Target, a barstar (barnase inhibitor) domain-containing protein from Arsenicicoccus: MAVRSRTRAPTGGTLTRSPGHGLALVRARRSLMSTNPIDTWVTVPRRLRRCSESLAPGVWWVRHEAIDASRARALLLDDDFAVVPLKGDRLTTMRQAQAAIAAALRLPGSAAVNLDGLVDALRDLDLWWPRTRRIVLLWSEAQVLREADPDGFAELVSVLSEAHESLWRSERDAAVTGDEHERVLETVLVPASDAAPMDPTDPAIQ

Starting nanobody, numbered sequentially along the chain: QVQLVESGGGLVQPGRSLRLSCAASGYISSRTIMAWYRQAPGKQRELVASILGDDRTHYADSVKGRFTISRDNGKNTVYLQMNSLKPEDTAVYYCNVYAGRYWGQGTQVTVSS

Predicted structure:
């Protein structure tokens, strides 16, 4: 009989459901397995990972023609993610993409002003999405920004990756709430299936 | 416009160390992600280590504690120090910048007795 609903792992910032019992909270009993359930819970499903390359922690680029955005969405929904779509077909600058990210995730207006504002808002994702623990930004046609503004693309990937890391491992949030609740922000970038080829210097496509 | 040249690979015995270098020709933004990937025969290319524009680092679980990524801000160079090498570290190692935009040609690392 399970009695508690969650807790945060003390190590690595990844955990867990709580070990307590009763109607208030239930904790999963997976801490000693070789495949830590929390590590599985904090990331996108394996089928999607096999079709993707990790650009940074929590940021996945779906390989050209492996799957389309509709199929990626289906896999993510089946794994209990809240899927936040972002259409990238007209995002050619970092500032356009930043504003689109802020709007899609329903972040405060400061998140669209500069990267520091975006970082701050993403660290507080639990304020904007208080009942949703596993969120994926599903960014279709992400090749548009990567080709048009490679520096801006890399900066946004870095920000999204830092958010992924800090939400899962935030000691401050655990201490404030008394719940070790892990938030998962993953980003899945899907190029168009008929888009321009990837960088010709990439050994995997030569 | 950016070309990446990896070096430092080779054949080593288990438990030994290697240091990989990746030198970039051309301009590299100080804010870009620089990373090392590897691909073993019959496997997908996987992220090994990355260093973000603010110098934070990330490692695959299989190499954490054994490998160290670093960058030289003045020389457009990223390094991978690989300690306590194991046969399962055998792969072609690729340098990458701009989050998948530019790739090197790879350097072979073989760990075998």
């Amino acid at each position: 009989m399970a009695v508690r609903s969650r807790t945060r792992a003390p190590t690595g910032g990844t955990l867990t459901r709580s070990p307590g019992h009763g109607l208030a909270l239930v904790r999963a009993r997976r801490s000693l397995m070789s495949t830590n359930p929390i590590d599985t819970w904090v990331t996108v499903p394996r089928r999607l990972r096999r079709c993707s390359e990790s650009l940074a922690p929590g940021v996945w680029w779906v390989r050209h023609e492996a799957i389309d955005a509709s199929r990626a969405r289906a896999l993510l929904l089946d794994d209990d993610f809240a899927v936040v779509p972002l259409k990238g077909d007209r995002l050619t600058t970092m500032r356009q993409a930043q504003a689109a990210i802020a709007a899609a995730l329903r972040l405060p207006g400061s998140a669209a002003v500069n990267l520091d504002g975006l970082v701050d808002a993403l660290r507080d994702l639990d304020l904007w999405w208080p009942r949703t623990r596993r969120i994926v930004l599903l960014w279709s046609e992400a090749q548009v920004l990567r080709e048009a503004d490679p520096d801006g693309f890399a900066e946004l990937v870095s920000v999204l990756s830092e958010a992924h890391e800090s939400l899962w491992r935030s000691e401050r949030d655990a201490a404030v709430t008394g719940d070790e609740h892990e938030r998962v922000l993953e980003t899945v970038l899907v190029p168009a299936s008929d888009a321009a080829p990837m960088d010709p210097t990439d050994p995997a496509i030569q | 416009q950016v070309q990446l040249v990896e070096s430092g690979g080779g054949l080593v015995q288990p438990g030994r160390s290697l240091r990989l270098s990746c030198a970039a020709s051309g301009y590299i933004s100080s804010r870009t992600i620089m990373a090392w990937y590897r691909q073993a025969p019959g496997k997908q290319r996987e992220l090994v280590a990355s260093i973000l524009g603010d110098d934070r680092t990330h490692y695959a679980d299989s190499v954490k504690g054994r490998f160290t990524i670093s960058r030289d801000n003045g020389k457009n160079t990223v390094y991978l120090q690989m300690n306590s090498l194991k046969p399962e570290d055998t792969a072609v190692y690729y340098c990458n910048v701009y989050a998948g935009r530019y790739w090197g040609q790879g350097t072979q690392v073989t760990v075998s007795s």

All structures and binding effects described here are computational predictions and have not been tested by experiment.

## Variant 1

T32W, Y98F and A99N together ranked worse than the starting design, the initial reference. Before substitution, Thr32 in CDR1 grazed target Ala154, while in CDR3 Tyr98 lay against target Asp151 and Ala154, and Ala99 against Leu55 and Val157. The variant could not be docked reliably, perhaps because polar asparagine suited that nonpolar patch poorly.

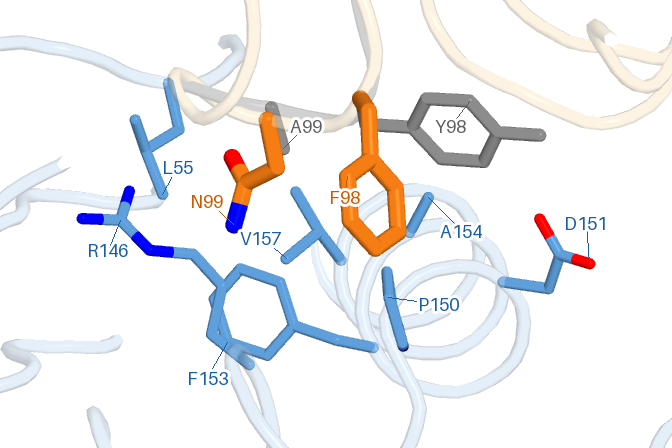
A99N and Y98F on the earlier pose near target Leu55, Ala154 and Val157, with old side chains gray, new ones orange and target residues blue. The close-ups each come from a single predicted structure, whose polar contacts are dashed; a bond that most other predictions lack is treated as absent in the text.

## Variant 2

The pair R56D and G100M scored below the reference. Arg56 in CDR2 had formed a salt bridge with target Glu162, and Gly100 in CDR3 had brushed Leu55. Aspartate would put a negative charge beside that glutamate, a plausible liability, although the new pose was too uncertain to confirm it.

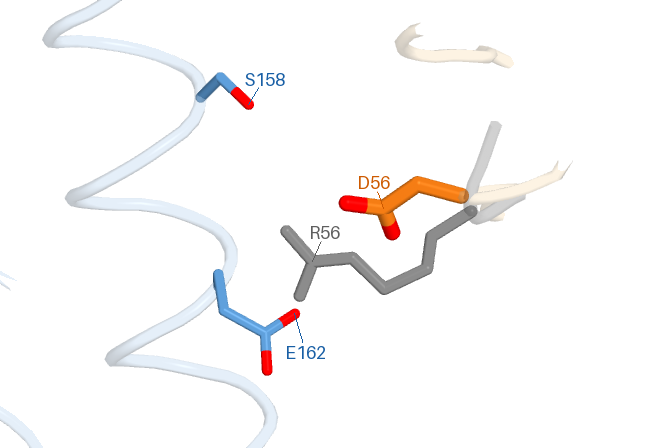
R56D on the earlier pose, with target Ser158 and Glu162.

## Variant 3

Combining I33P, H58N and R101I also ranked worse. Ile33 in CDR1 had rested on target Val157 and Ser158, His58 in CDR2 on Pro57, and Arg101 in CDR3 had paired with Glu147. No dependable pose emerged, and isoleucine could not have kept that salt bridge.

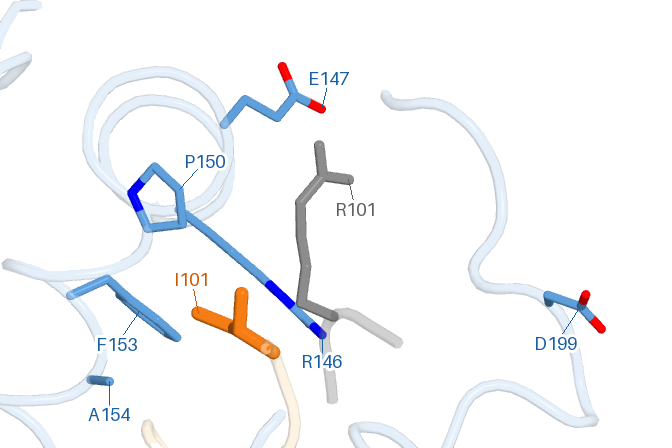
R101I near target Arg146, Glu147 and Pro150.

## Variant 4

T32G, I33P and D54R scored below the reference, with an unresolved pose. Binder Thr32 had made only marginal contact and Asp54, in CDR2, none that persisted. Suspicion therefore fell on proline, which would alter both the CDR1 backbone and its fit against target Val157 and Ser158.

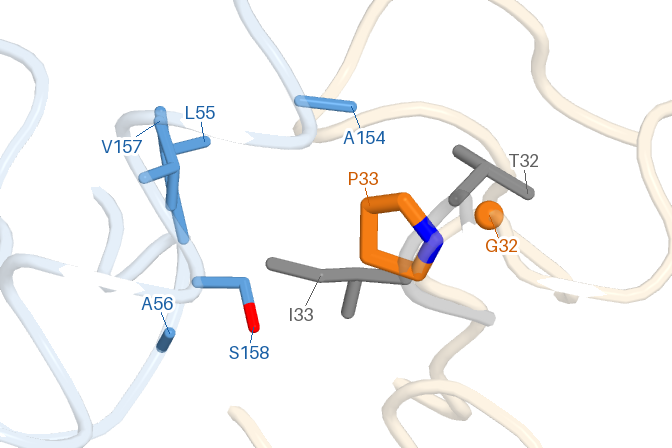
I33P and T32G on the earlier pose, near target Ala154, Val157 and Ser158.

## Variant 5

With L52V, A99T and R101K, the design ranked worse and its placement was uncertain. Leu52 in CDR2 had lacked a stable contact. Lysine preserved the charge that had faced target Glu147, but threonine added a branched, polar group near Leu55 and Val157 and may have fitted poorly.

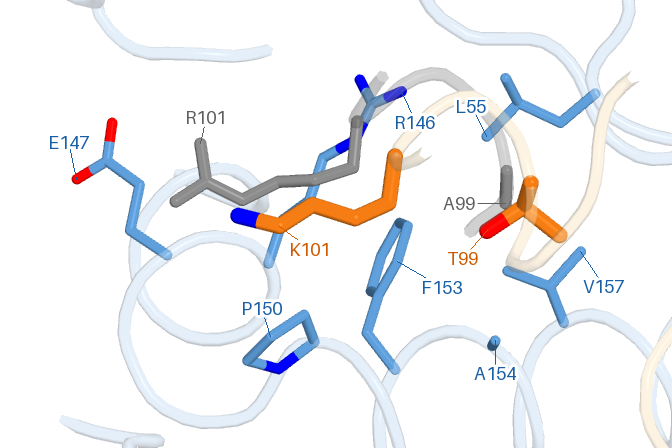
A99T and R101K near target Leu55, Glu147 and Val157.

## Variant 6

R56H and T57I, both in CDR2, ranked far better and became the reference. His56 lay against target Glu162 in place of the salt bridge, and Ile57 lightly touched Glu165, whereas threonine had no steady partner. Elsewhere, binder Gln44 gained a hydrogen bond to target Arg63, Ala99 contacted Ala154, and Trp103 contacted Thr201. The gain may have reflected this wider adjustment and could not be assigned to either substitution alone.

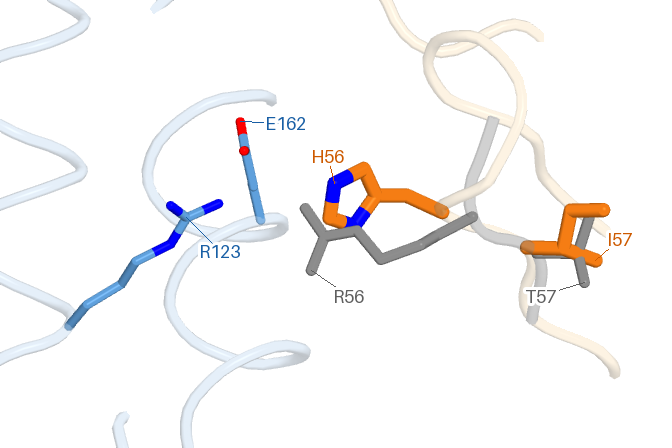
R56H and T57I near target Arg123 and Glu162, with the old binder laid onto the new pose.

## Variant 7

L52G with R101A scored far below the new reference. There, binder Leu52 contacted target Ser158, while Arg101 lay against Pro150 and made a backbone hydrogen bond to Thr201. Truncating both side chains probably removed useful packing surface, and no reliable pose remained.

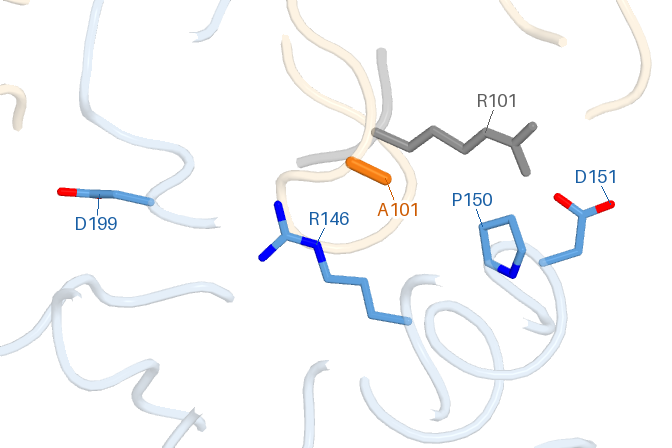
R101A near target Arg146, Pro150 and Asp199.

## Variant 8

S29D, R31T and R101H ranked far worse, leaving the pose undetermined. In CDR1, Ser29 had skimmed target Glu155, and Arg31 had combined a salt bridge to Asp116, contact with Leu115 and a backbone hydrogen bond to Ser158. Adding an acid and removing arginines likely matched this acidic surface badly.

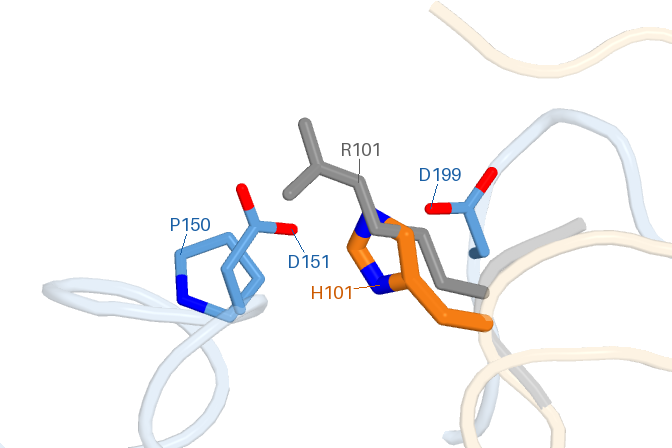
R101H on the earlier pose, near target Pro150, Asp151 and Asp199.

## Variant 9

The combination of H56G, H58Y and R101G fell far below the reference. The original side chains had rested on target Glu162, Pro57 and Pro150, respectively. The glycines would give up that packing and loosen CDR2 and CDR3, possibly explaining why the binder found no clear position.

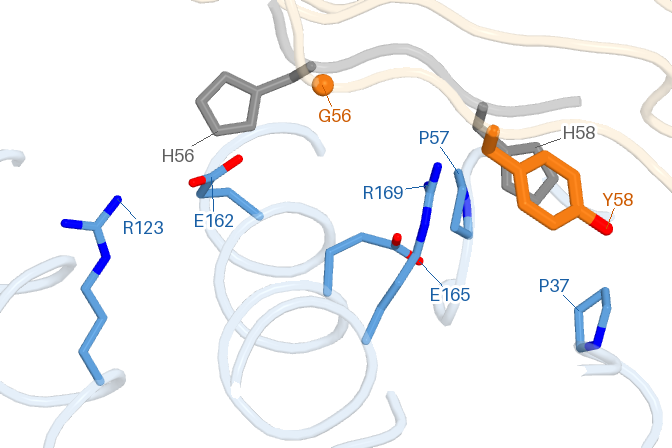
H58Y and H56G near target Pro57, Glu162 and Glu165.

## Variant 10

T32E and Y98S ranked far worse. Binder Thr32 had only grazed target Ser158, whereas Glu32 sat close to the similarly charged Asp151. Ser98 kept just a trace of the tyrosine's contact with target Ala154, and binder Leu52 lost its contact with Ser158. Repulsion and reduced packing both plausibly contributed.

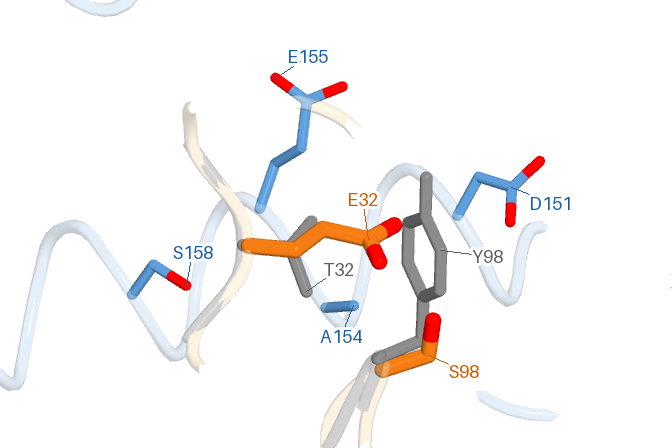
T32E and Y98S near target Asp151, Ala154 and Ser158.

## Variant 11

Together, T32H, I33L and G100P scored far below the reference and gave no trustworthy pose. Binder Ile33 had lain against target Ser158 and made a backbone hydrogen bond to it, while Thr32 had brushed Ser158 and Gly100 had brushed Arg146 and Asp199. Altered branching at position 33 or a stiffer CDR3 could have disturbed the fit.

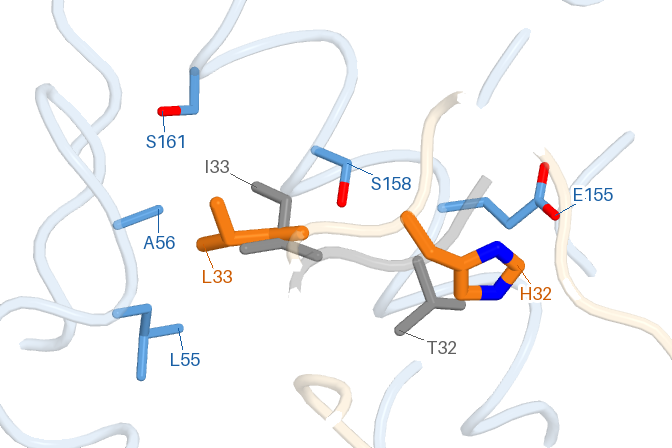
I33L and T32H near target Glu155, Ser158 and Ser161.

## Variant 12

L52P, Y98F and A99G ranked better and were carried forward as the reference. The pose shifted. Where Tyr98 had contacted target Ala154, Phe98 lay across Ala56, Pro57, Ser158 and Ser161. Gly99 gave up alanine's packing and its backbone hydrogen bond to target Arg146, only skimming Leu55, Phe153, Val157 and Met198. Pro52 lost leucine's contact with target Ser158.

Binder Ser29 gained a hydrogen bond and packing with target Glu155, and Leu47 reached Pro57, while hydrogen bonds from binder Arg31, Tyr37 and Gln44 to target Ser158, Ser54 and Arg63, respectively, disappeared. Losing the hydroxyl and methyl groups may have let the ring settle between the target's strand and helix, but no substitution was tested alone.

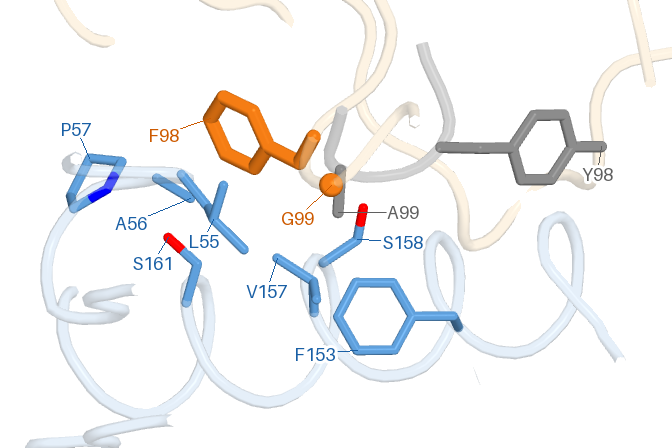
Y98F and A99G near target Ala56, Pro57, Val157 and Ser158, with the old binder laid onto the new pose.

## Variant 13

D54S, F98Y and G99A ranked far worse. Serine removed the binder's negative charge near target Glu162, yet the pose became unreliable. The restored CDR3 residues had served in earlier designs, so they may have been incompatible specifically with the shifted arrangement or with binder Pro52.

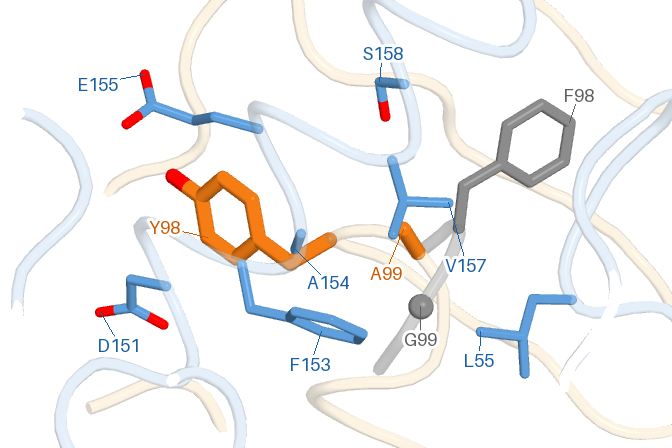
F98Y and G99A on the earlier pose, near target Leu55, Ala154 and Val157.

## Variant 14

H58Y plus G99F scored far below the reference, without a settled pose. Binder His58 had only lightly touched target Pro57 and Glu165. Gly99 had sat next to target Leu55, Phe153, Val157 and Met198, where a phenyl ring would suit the chemistry but perhaps lacked room.

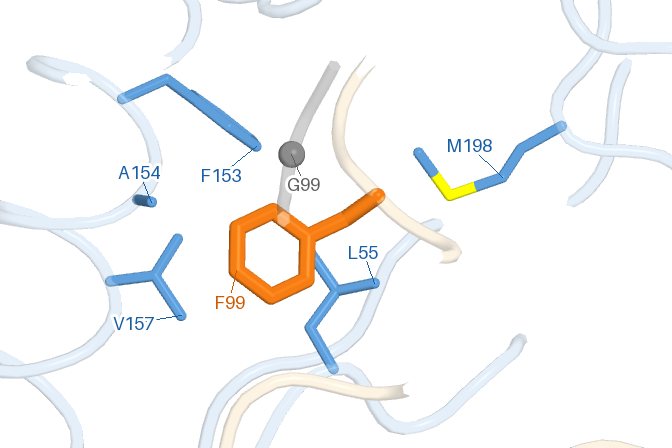
G99F near target Leu55, Phe153, Val157 and Met198.

## Variant 15

Pairing H56S with F98Y ranked far worse, and the docking was again uncertain. Binder His56, which lay against target Arg169 in the reference, gave way to a smaller side chain. Tyrosine added a hydroxyl to the ring that had rested on target Ala56 and Pro57, and either change could have been responsible.

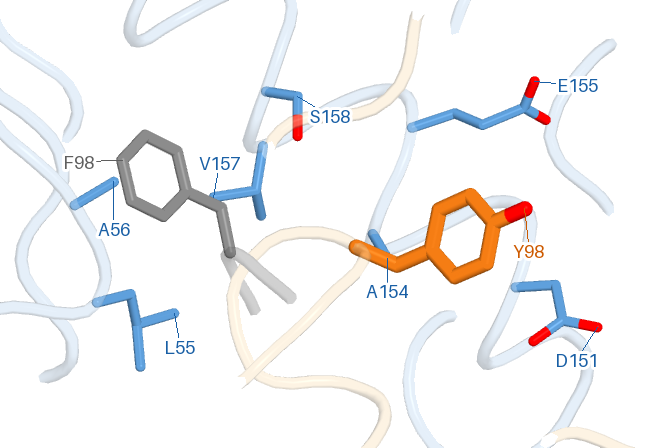
F98Y on the earlier pose, near target Ala56, Val157 and Ser158.

## Variant 16

I33W, F98L and G99P scored far below the reference and could not be placed reliably. Binder Ile33 and Phe98 had both contacted target Ser158. Tryptophan may have crowded that helix, while leucine lacked the flat ring and proline would restrict the backbone where glycine had been flexible.

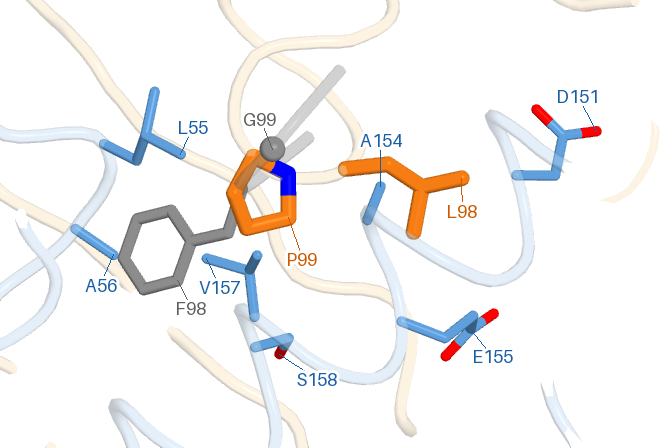
F98L and G99P near target Leu55, Ala56 and Val157.

## Variant 17

R31K and G99R ranked far worse, with no well-defined pose. Binder Arg31 had formed a salt bridge with target Asp116 and lain against Leu115 and Val119, and lysine kept its charge but not its shape. Arginine at position 99 brought bulk and charge toward a nonpolar patch, probably a poor match.

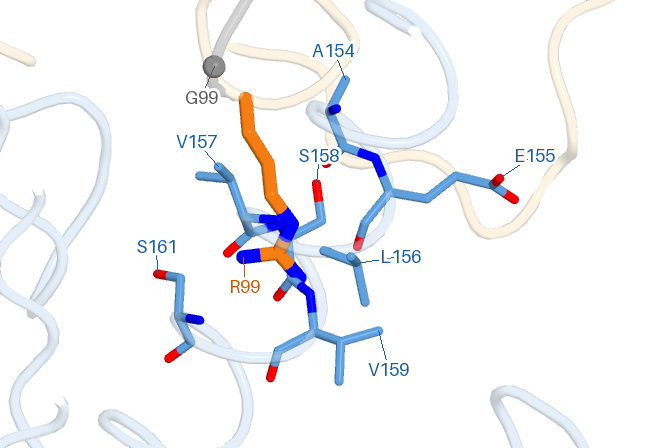
G99R on the earlier pose, near target Ala154, Val157 and Ser158.

## Final design and target preferences

Variant 12 was the best overall, carrying L52P, R56H, T57I, Y98F and A99G. It ranked far better than the start, with moderate confidence in its predicted interface.

Final sequence: QVQLVESGGGLVQPGRSLRLSCAASGYISSRTIMAWYRQAPGKQRELVASIPGDDHIHYADSVKGRFTISRDNGKNTVYLQMNSLKPEDTAVYYCNVFGGRYWGQGTQVTVSS

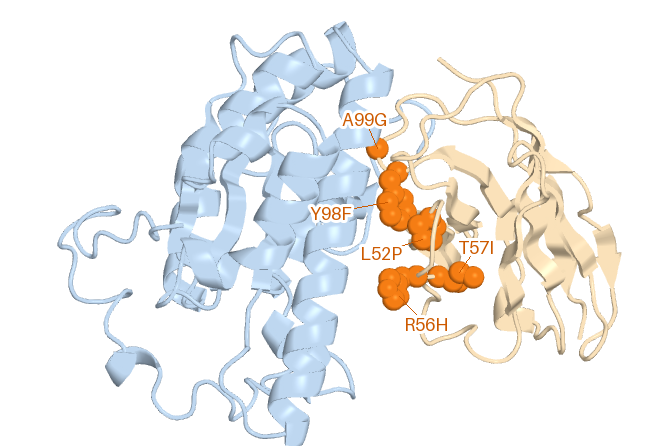
The final complex, with the target pale blue, the binder pale orange and side chains that differ from the start as orange spheres.

The predictions favored a nonpolar aromatic ring at binder position 98, against target Ala56, Pro57, Ser158 and Ser161, with glycine at 99 beside the hydrophobic patch. In CDR1, they favored a small hydrogen-bonding residue at 29 for target Glu155, arginine at 31 for Asp116, and isoleucine at 33 against Ser158. In CDR2, His56 lay against target Arg169, accompanied by Ile57. Framework Tyr37 and Gln39 hydrogen-bonded to the target's Leu55 backbone and Asp202, Leu47 contacted Pro57, and Arg45 and Trp103 engaged Asp199.

The predictions disfavored added acids near target Asp151, Glu155 or Glu162, bulk at binder position 99, and replacement of binder Arg101, despite its final proximity to the similarly charged target Arg146. Because every variant combined substitutions, these preferences remained inferences about individual positions.